Student: Which surface does this antibody Fv cover on its target, a STAS/SEC14 domain-containing protein from the Terrabacteria group?

The target is: MTTVQFKTDNSVELELLQKINQALPEELQQQYNDLSAKMRSQTITPEEHQDLLTLIDIVEQADGDRLQHLIQLSQLRNISLAELMKQLQIHPQLVYV

The starting Fv is: VH: EVQLQQSGAELVRPGASVKLSCTASGFFIIGYYMHWVKQRPEQGLEWIGRILPLSGETEYDPSFQGKATITADTSSNTAYLELSSLTSEDTAVYYCTRVGRTFLRSLDYWGQGTSVTVSS VL: DIQMTQSPASLSASVGETVTITCRASGNIDGWLAWYQQKQGKSPQLLVYNAKFLRDGVPSRFSGSGSGTQYSLKINSLQPEDFGSYYCQHADENLRFTFGGGTKLEVK

Structure prediction before any mutation:
């Protein structure tokens, strides 16, 4: 980029939206969700539990990266992060009971 | 690397208030339930309450209603515990901690603790 | 509300011994129980979650077991680094937490 200061707000917003939409590969996300559900219902096997532990680091890094971009977009739109996530219909993958 | 860095020790007088902070690194608190735990000398761990910063929703142990106020600032990635009308019973170490990702209703990372001493 | 009764309150043991710490709930908690270790002057650390799963990095000499209202943490062949305090913890579906009273494990 020869000059970043003259990217339009639309161009910067589109880049942030693209990065925000770069979720984990669908297969990995589904595997994480399935294993997490088994952990919650206490039906997880020892082998599945090991698989979940391996996935946790990957999911946490991806969630952290995504949230950084969401913070940047919320600042660009001058709204709170919580409001932005509601507008984009984004739910943190890590908020489960 | 996940870390919870808590504010420094406090020496305060009875009747005052104090606000403790807990800043996270390695994760964003908006997506986690954040908890506060009290430990008095010679006593065990007491759960104070928790917050989900995304919504601002809180829950408190009944014994801390009116004593403790938990807040969060997602832009600074910091959770807060405010203690009001301090008495000697509030002298303790206060821990910030979070619920783990695996939905285990367990606290997987803890801050280093903040010592609060209420002294006349 | 669920109350957690932990026993013994203190325990003396030698390196190499096997010890068991117990936690009893006032009602069925369906395995929603965790165990923590706290060394002197340090923060608690999660050892066991969902009653029986060891946190990554916890030595295999630790094991959790139990169901319903009765739960145990067993430490086989104690090592010098295992001395300290141990706490059980329950949480309900609203993430309201309750801790046991603790067990201080001291070197004999």

Tutor: It covers several helices, a connecting loop and the C-terminal stretch. Structures and binding effects alike are computed here, not measured. Numbering runs sequentially along each chain.

Student: What does heavy-chain L52F + light-chain N50D do, in CDR-H2 and CDR-L2?

Tutor: It is predicted to be neutral. The phenylalanine rests on target L94, whereas leucine meets V95. The aspartate keeps target M39 and adds a hydrogen bond to Q42, without net benefit. The starting Fv remains the working design.

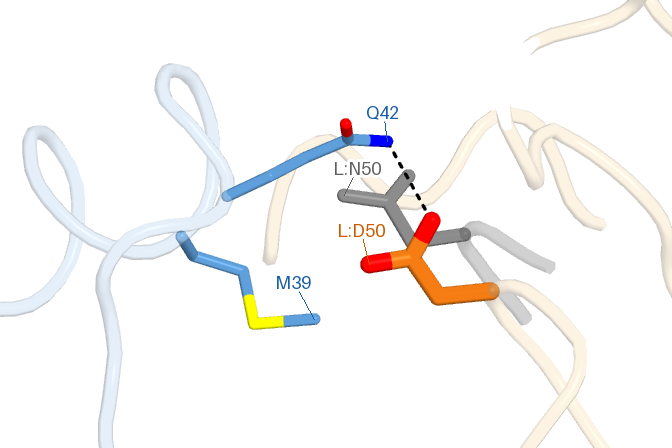
Light-chain N50D is shown by target M39 and Q42, with the old side chain gray, the new one orange and target residues blue. Each close-up shows one of several predicted models, with close polar atoms joined by dashes; the discussion ignores those that don't recur across predictions.

Student: And heavy-chain Y33R, in CDR-H1?

Tutor: Predicted affinity holds steady. Tyrosine lies against target V97, while arginine only grazes L94. The pose shifts, and CDR-H3 loses contacts with target M39, R40 and E60, surprisingly at no apparent cost.

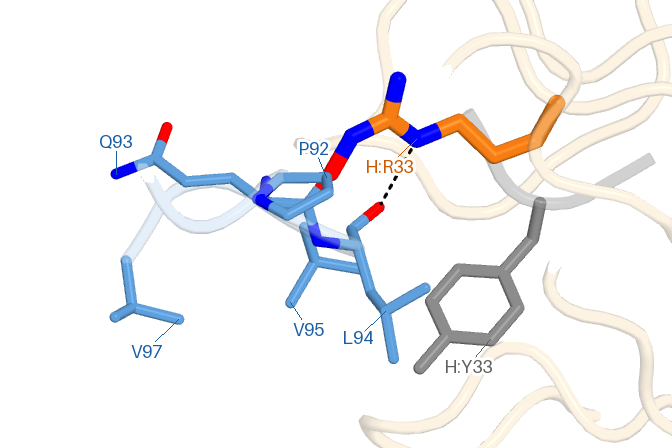
Heavy-chain Y33R appears with target L94, V95 and V97.

Student: What about heavy-chain L104A, in CDR-H3?

Tutor: This swap is also predicted to be neutral. Alanine gives up leucine's contact with target M39 and just brushes V95, while heavy-chain F103 leaves target R40. The leucine seems dispensable.

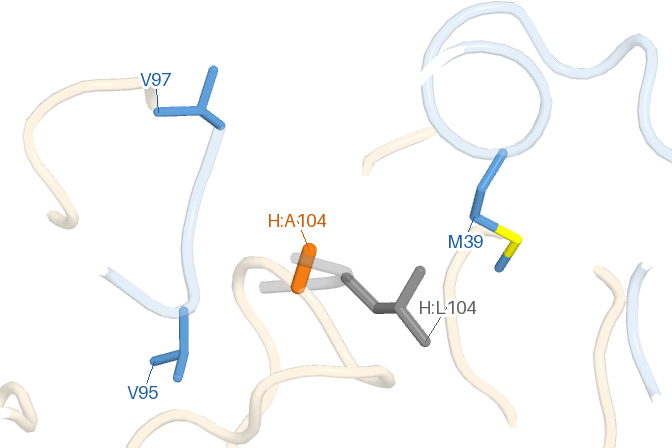
Heavy-chain L104A is drawn with target M39, V95 and V97.

Student: How does heavy-chain Y32G fare, in CDR-H1?

Tutor: Predicted affinity is about the same. Tyrosine hardly reaches target E60, and glycine hardly reaches V95, so there is probably little contact to lose. Heavy-chain R101 picks up target V59.

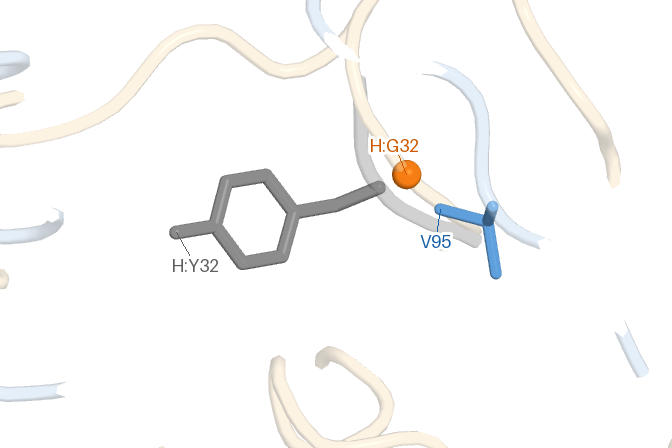
Heavy-chain Y32G is shown by target V95, with the old binder laid onto the new pose.

Student: And heavy-chain G31Y + L52W, in CDR-H1 and CDR-H2?

Tutor: The pair is predicted to destabilize the complex. Glycine skims target L94 and V95, and leucine rests on V95, but the mutant cannot be placed reliably. Two large rings may crowd this stretch, though neither can be blamed alone.

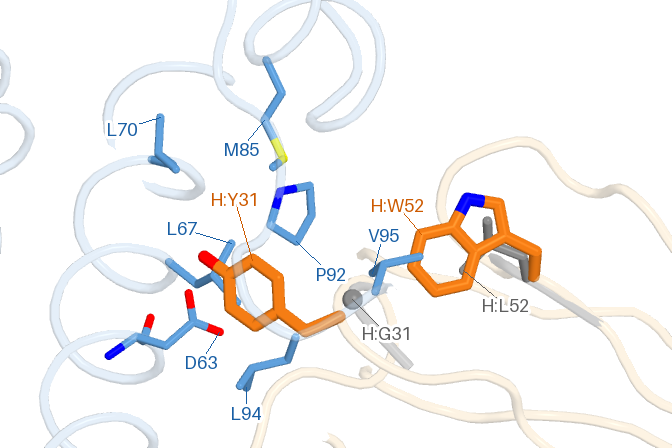
Heavy-chain G31Y + L52W is laid onto the earlier pose, near target D63, L67, L94 and V95.

Student: What happens with heavy-chain Y32I?

Tutor: Predicted affinity falls. There is no dependable pose, and tyrosine's marginal contact with target E60 doesn't explain the loss. Since glycine is tolerated, isoleucine's branching near the backbone may disturb the loop.

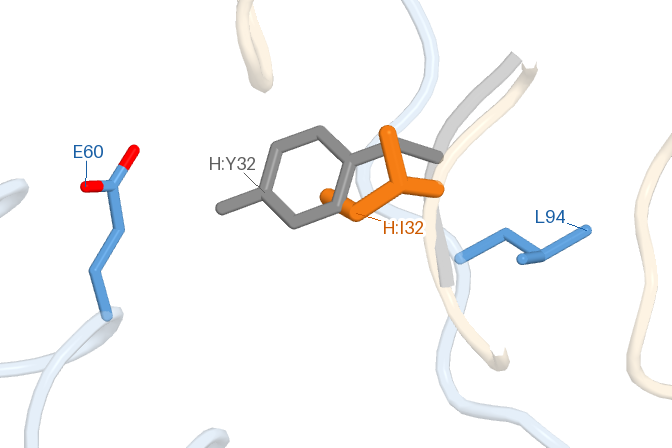
Heavy-chain Y32I appears with target E60 and L94.

Student: What of heavy-chain I30W + light-chain F53H, in CDR-H1 and CDR-L2?

Tutor: Together they are predicted to be neutral. Tryptophan keeps isoleucine's contacts with target L67 and L81 and reaches L70 and M85. Histidine, like phenylalanine, lays a ring against target M39 and H49. Covering more hydrophobic surface brings this pair no advantage.

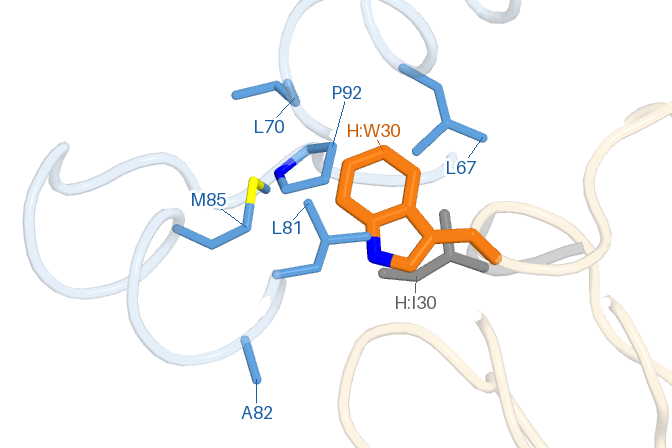
Heavy-chain I30W is drawn among target L67, L70, L81 and M85.

Student: And light-chain F53T?

Tutor: That is predicted to be deleterious. It removes the ring lying against target M39 and H49, and the resulting pose is uncertain. Given the histidine mutant, a flat ring probably fills this spot better than a short, branched side chain.

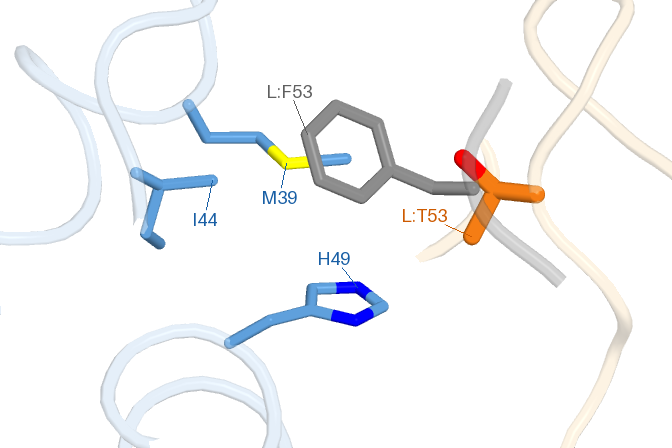
Light-chain F53T is shown with target M39, I44 and H49.

Student: How about heavy-chain Y32L + light-chain Y49N, the latter in the framework?

Tutor: Predicted affinity barely moves. Leucine finds no stable contact. Asparagine only brushes target M39, losing tyrosine's packing there and its packing and hydrogen bond with H49. The pose shifts, and a new hydrogen bond from heavy-chain T102 to target Y32 may help compensate.

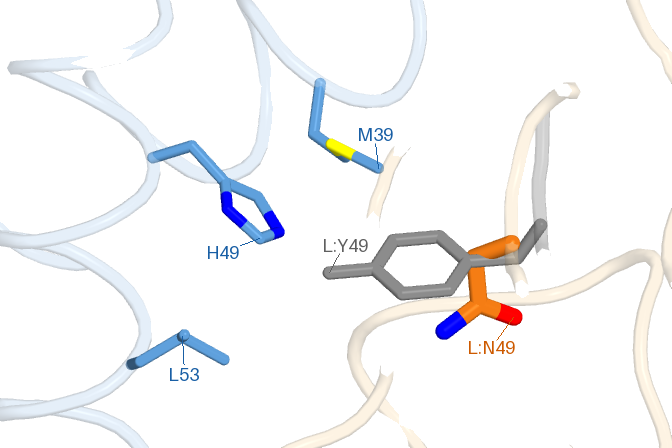
Light-chain Y49N appears with target M39, H49 and L53.

Student: What does heavy-chain F28L + G31A do, in CDR-H1?

Tutor: The prediction is neutral. Phenylalanine covers target G64 and Q68, whereas leucine merely grazes Q68. Alanine meets target Y96 in a shifted pose that sheds some CDR-H3 contacts. The contacts don't explain why this evens out.

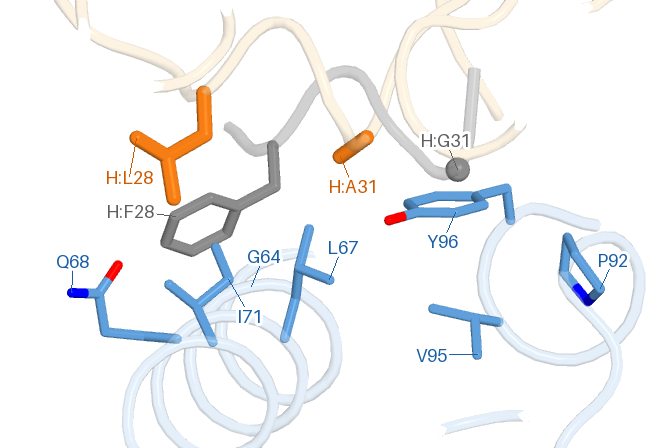
Heavy-chain F28L + G31A is drawn with target G64, Q68 and Y96.

Student: And heavy-chain I30L + R101Y, in CDR-H1 and CDR-H3?

Tutor: This mutant is predicted to destabilize the complex. No trustworthy pose emerges. In the working design, isoleucine meets target L67 and L81, and arginine forms salt bridges with target E60 and D63. Losing that positive charge is a plausible cause, but the swaps aren't separated.

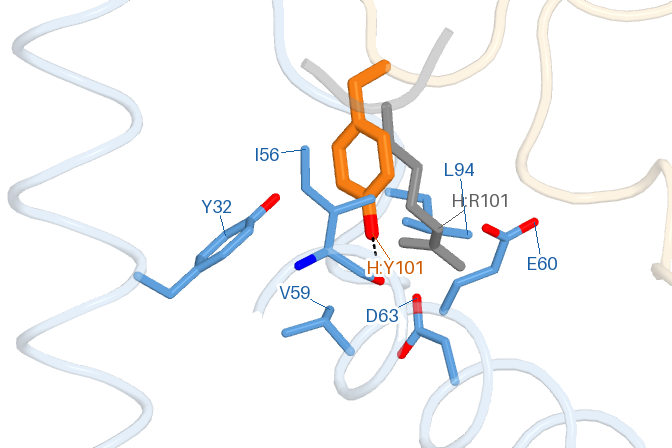
Heavy-chain R101Y is shown near target I56, E60 and D63.

Student: What about light-chain G31R, in CDR-L1?

Tutor: Predicted affinity rises. Glycine scarcely reaches target Q42, while arginine lies against it and hydrogen-bonds to its backbone, probably securing that loop with its long, donor-tipped side chain. Light-chain N50 also bonds to target Q42, and heavy-chain F103 gains target Y32, although heavy-chain R98 loses its salt bridge to target E60. This becomes the working design.

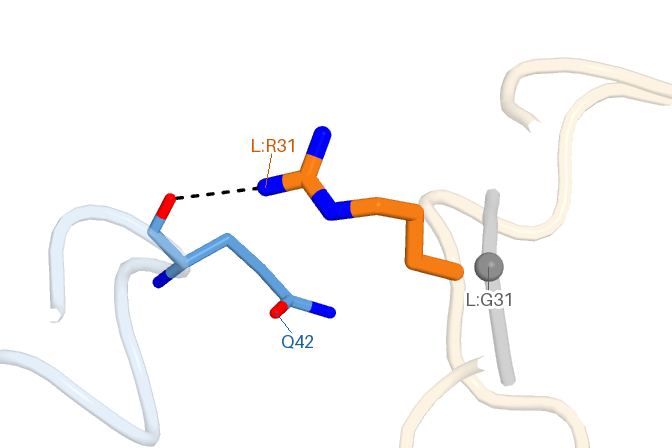
Light-chain G31R appears beside target Q42.

Student: How does heavy-chain L54M + light-chain W32S fare, in CDR-H2 and CDR-L1?

Tutor: It is predicted to be deleterious. Leucine contacts target A82, M85 and P92, but methionine only skims P92. Serine replaces none of tryptophan's packing against target R40 and Q42. The pose shifts and heavy-chain R101 loses its salt bridge to target E60. Either swap could be responsible.

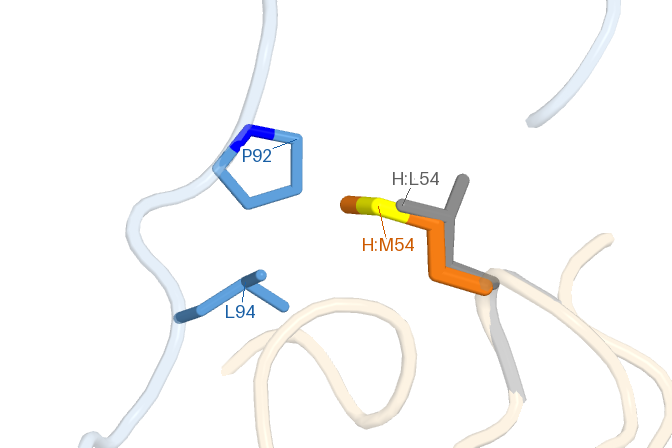
Heavy-chain L54M is shown by target P92 and L94, with the old binder laid onto the new pose.

Student: And heavy-chain L54F + light-chain D30N, in the same loops?

Tutor: The pair is predicted to be strongly beneficial. Phenylalanine keeps target M85 and P92 and trades A82 for H91, while asparagine preserves aspartate's hydrogen bond to the target Q42 backbone. An aromatic ring plausibly suits methionine, histidine and proline neighbours, but removing the negative charge may matter too. Both swaps join the working design.

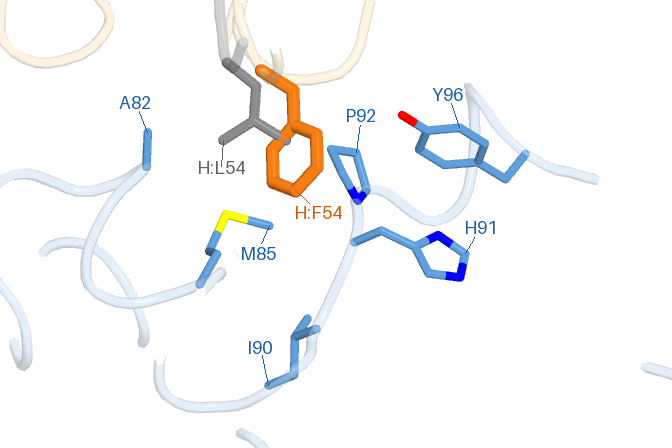
Heavy-chain L54F is drawn among target A82, M85, H91 and P92.

Student: What happens with heavy-chain G31E + light-chain Y49M?

Tutor: Predicted affinity falls. Unlike glycine, glutamate presses against target D63, L67 and P92, bringing two negative charges together. Methionine meets target L53 instead of tyrosine's partners, M39 and H49. Repulsion and the lost hydrogen bond could both contribute.

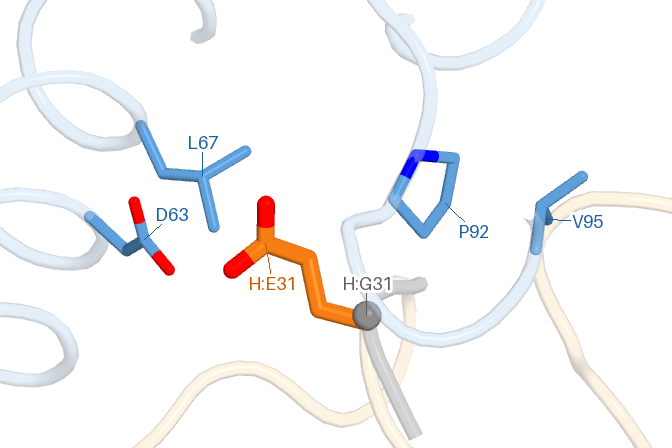
Heavy-chain G31E appears with target D63, L67 and P92.

Student: What about light-chain R31T?

Tutor: It is predicted to destabilize the complex. Threonine still touches and hydrogen-bonds to target Q42, but arginine's bond to the backbone is gone, and light-chain W32 loses target R40 and Q42. Arginine's reach seems to matter more than simply having a polar group.

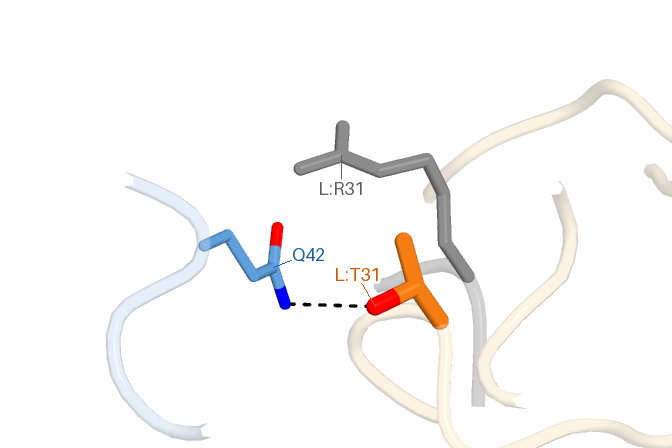
Light-chain R31T is shown beside target Q42.

Student: And heavy-chain I30R + F54W?

Tutor: Predicted affinity falls sharply. Arginine leaves isoleucine's hydrophobic patch, target L67, L81 and A82, for P92. Tryptophan meets target L94 instead of M85, H91 and P92. The shifted pose also brings binder aspartates near target D57 and E60. Charge at one site or bulk at the other may dislodge the Fv.

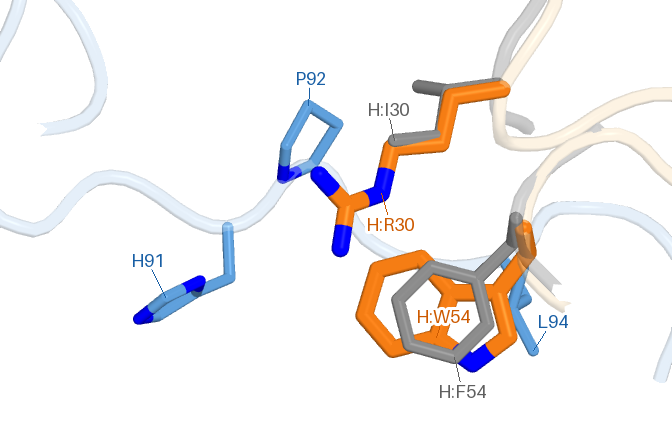
Heavy-chain I30R + F54W appears with target H91, P92 and L94, with the old binder laid onto the new pose.

Student: What does heavy-chain Y32T + light-chain Y49L do?

Tutor: It is predicted to be strongly deleterious. Threonine, like the tyrosine before it, makes only glancing contact, though it branches as isoleucine does and might disturb the loop. Leucine barely reaches target M39 and H49 and cannot supply tyrosine's hydrogen bond. Light-chain W32 and N50 also let go of target Q42. Each swap's share is unknown.

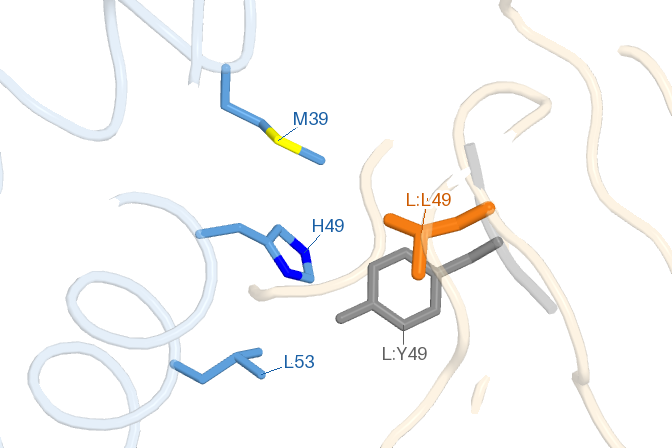
Light-chain Y49L is drawn with target M39, H49 and L53.

Student: Which design comes out best overall?

Tutor: The one carrying heavy-chain L54F and light-chain D30N + G31R. Its predicted affinity is far above the starting Fv's, with moderate confidence in the modelled interface.

Its sequence is: VH: EVQLQQSGAELVRPGASVKLSCTASGFFIIGYYMHWVKQRPEQGLEWIGRILPFSGETEYDPSFQGKATITADTSSNTAYLELSSLTSEDTAVYYCTRVGRTFLRSLDYWGQGTSVTVSS VL: DIQMTQSPASLSASVGETVTITCRASGNINRWLAWYQQKQGKSPQLLVYNAKFLRDGVPSRFSGSGSGTQYSLKINSLQPEDFGSYYCQHADENLRFTFGGGTKLEVK

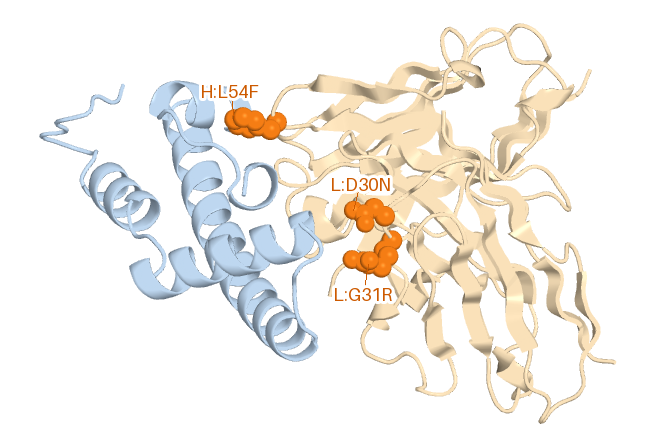
The whole final complex shows the target in pale blue, the binder in pale orange and side chains that differ from the start as orange spheres.

Student: So what does this target want from a binder?

Tutor: At the target Q42 loop, the predictions favor backbone hydrogen bonds from light-chain N30 and R31, with W32 packed alongside. The arginine has the clearest individual support. Against target M39 and H49, they favor rings at light-chain 53 and probably 49, although one shifted mutant tolerates asparagine at 49.

On the heavy chain, they favor phenylalanine at 54 against target M85, H91 and P92, at least together with light-chain N30. Heavy-chain 30 seems to need a hydrophobic side chain for target L67 and L81, and heavy-chain 101 a positive charge near target E60. Heavy-chain F28 and F103 cover the helices, though F103 is never swapped.

They disfavor threonine at light-chain 31 or 53 and branching near the backbone at heavy-chain 32. Paired swaps also caution against shrinking light-chain W32, placing charge at heavy-chain 30, acid or bulk at heavy-chain 31, or tryptophan at heavy-chain 52 or 54.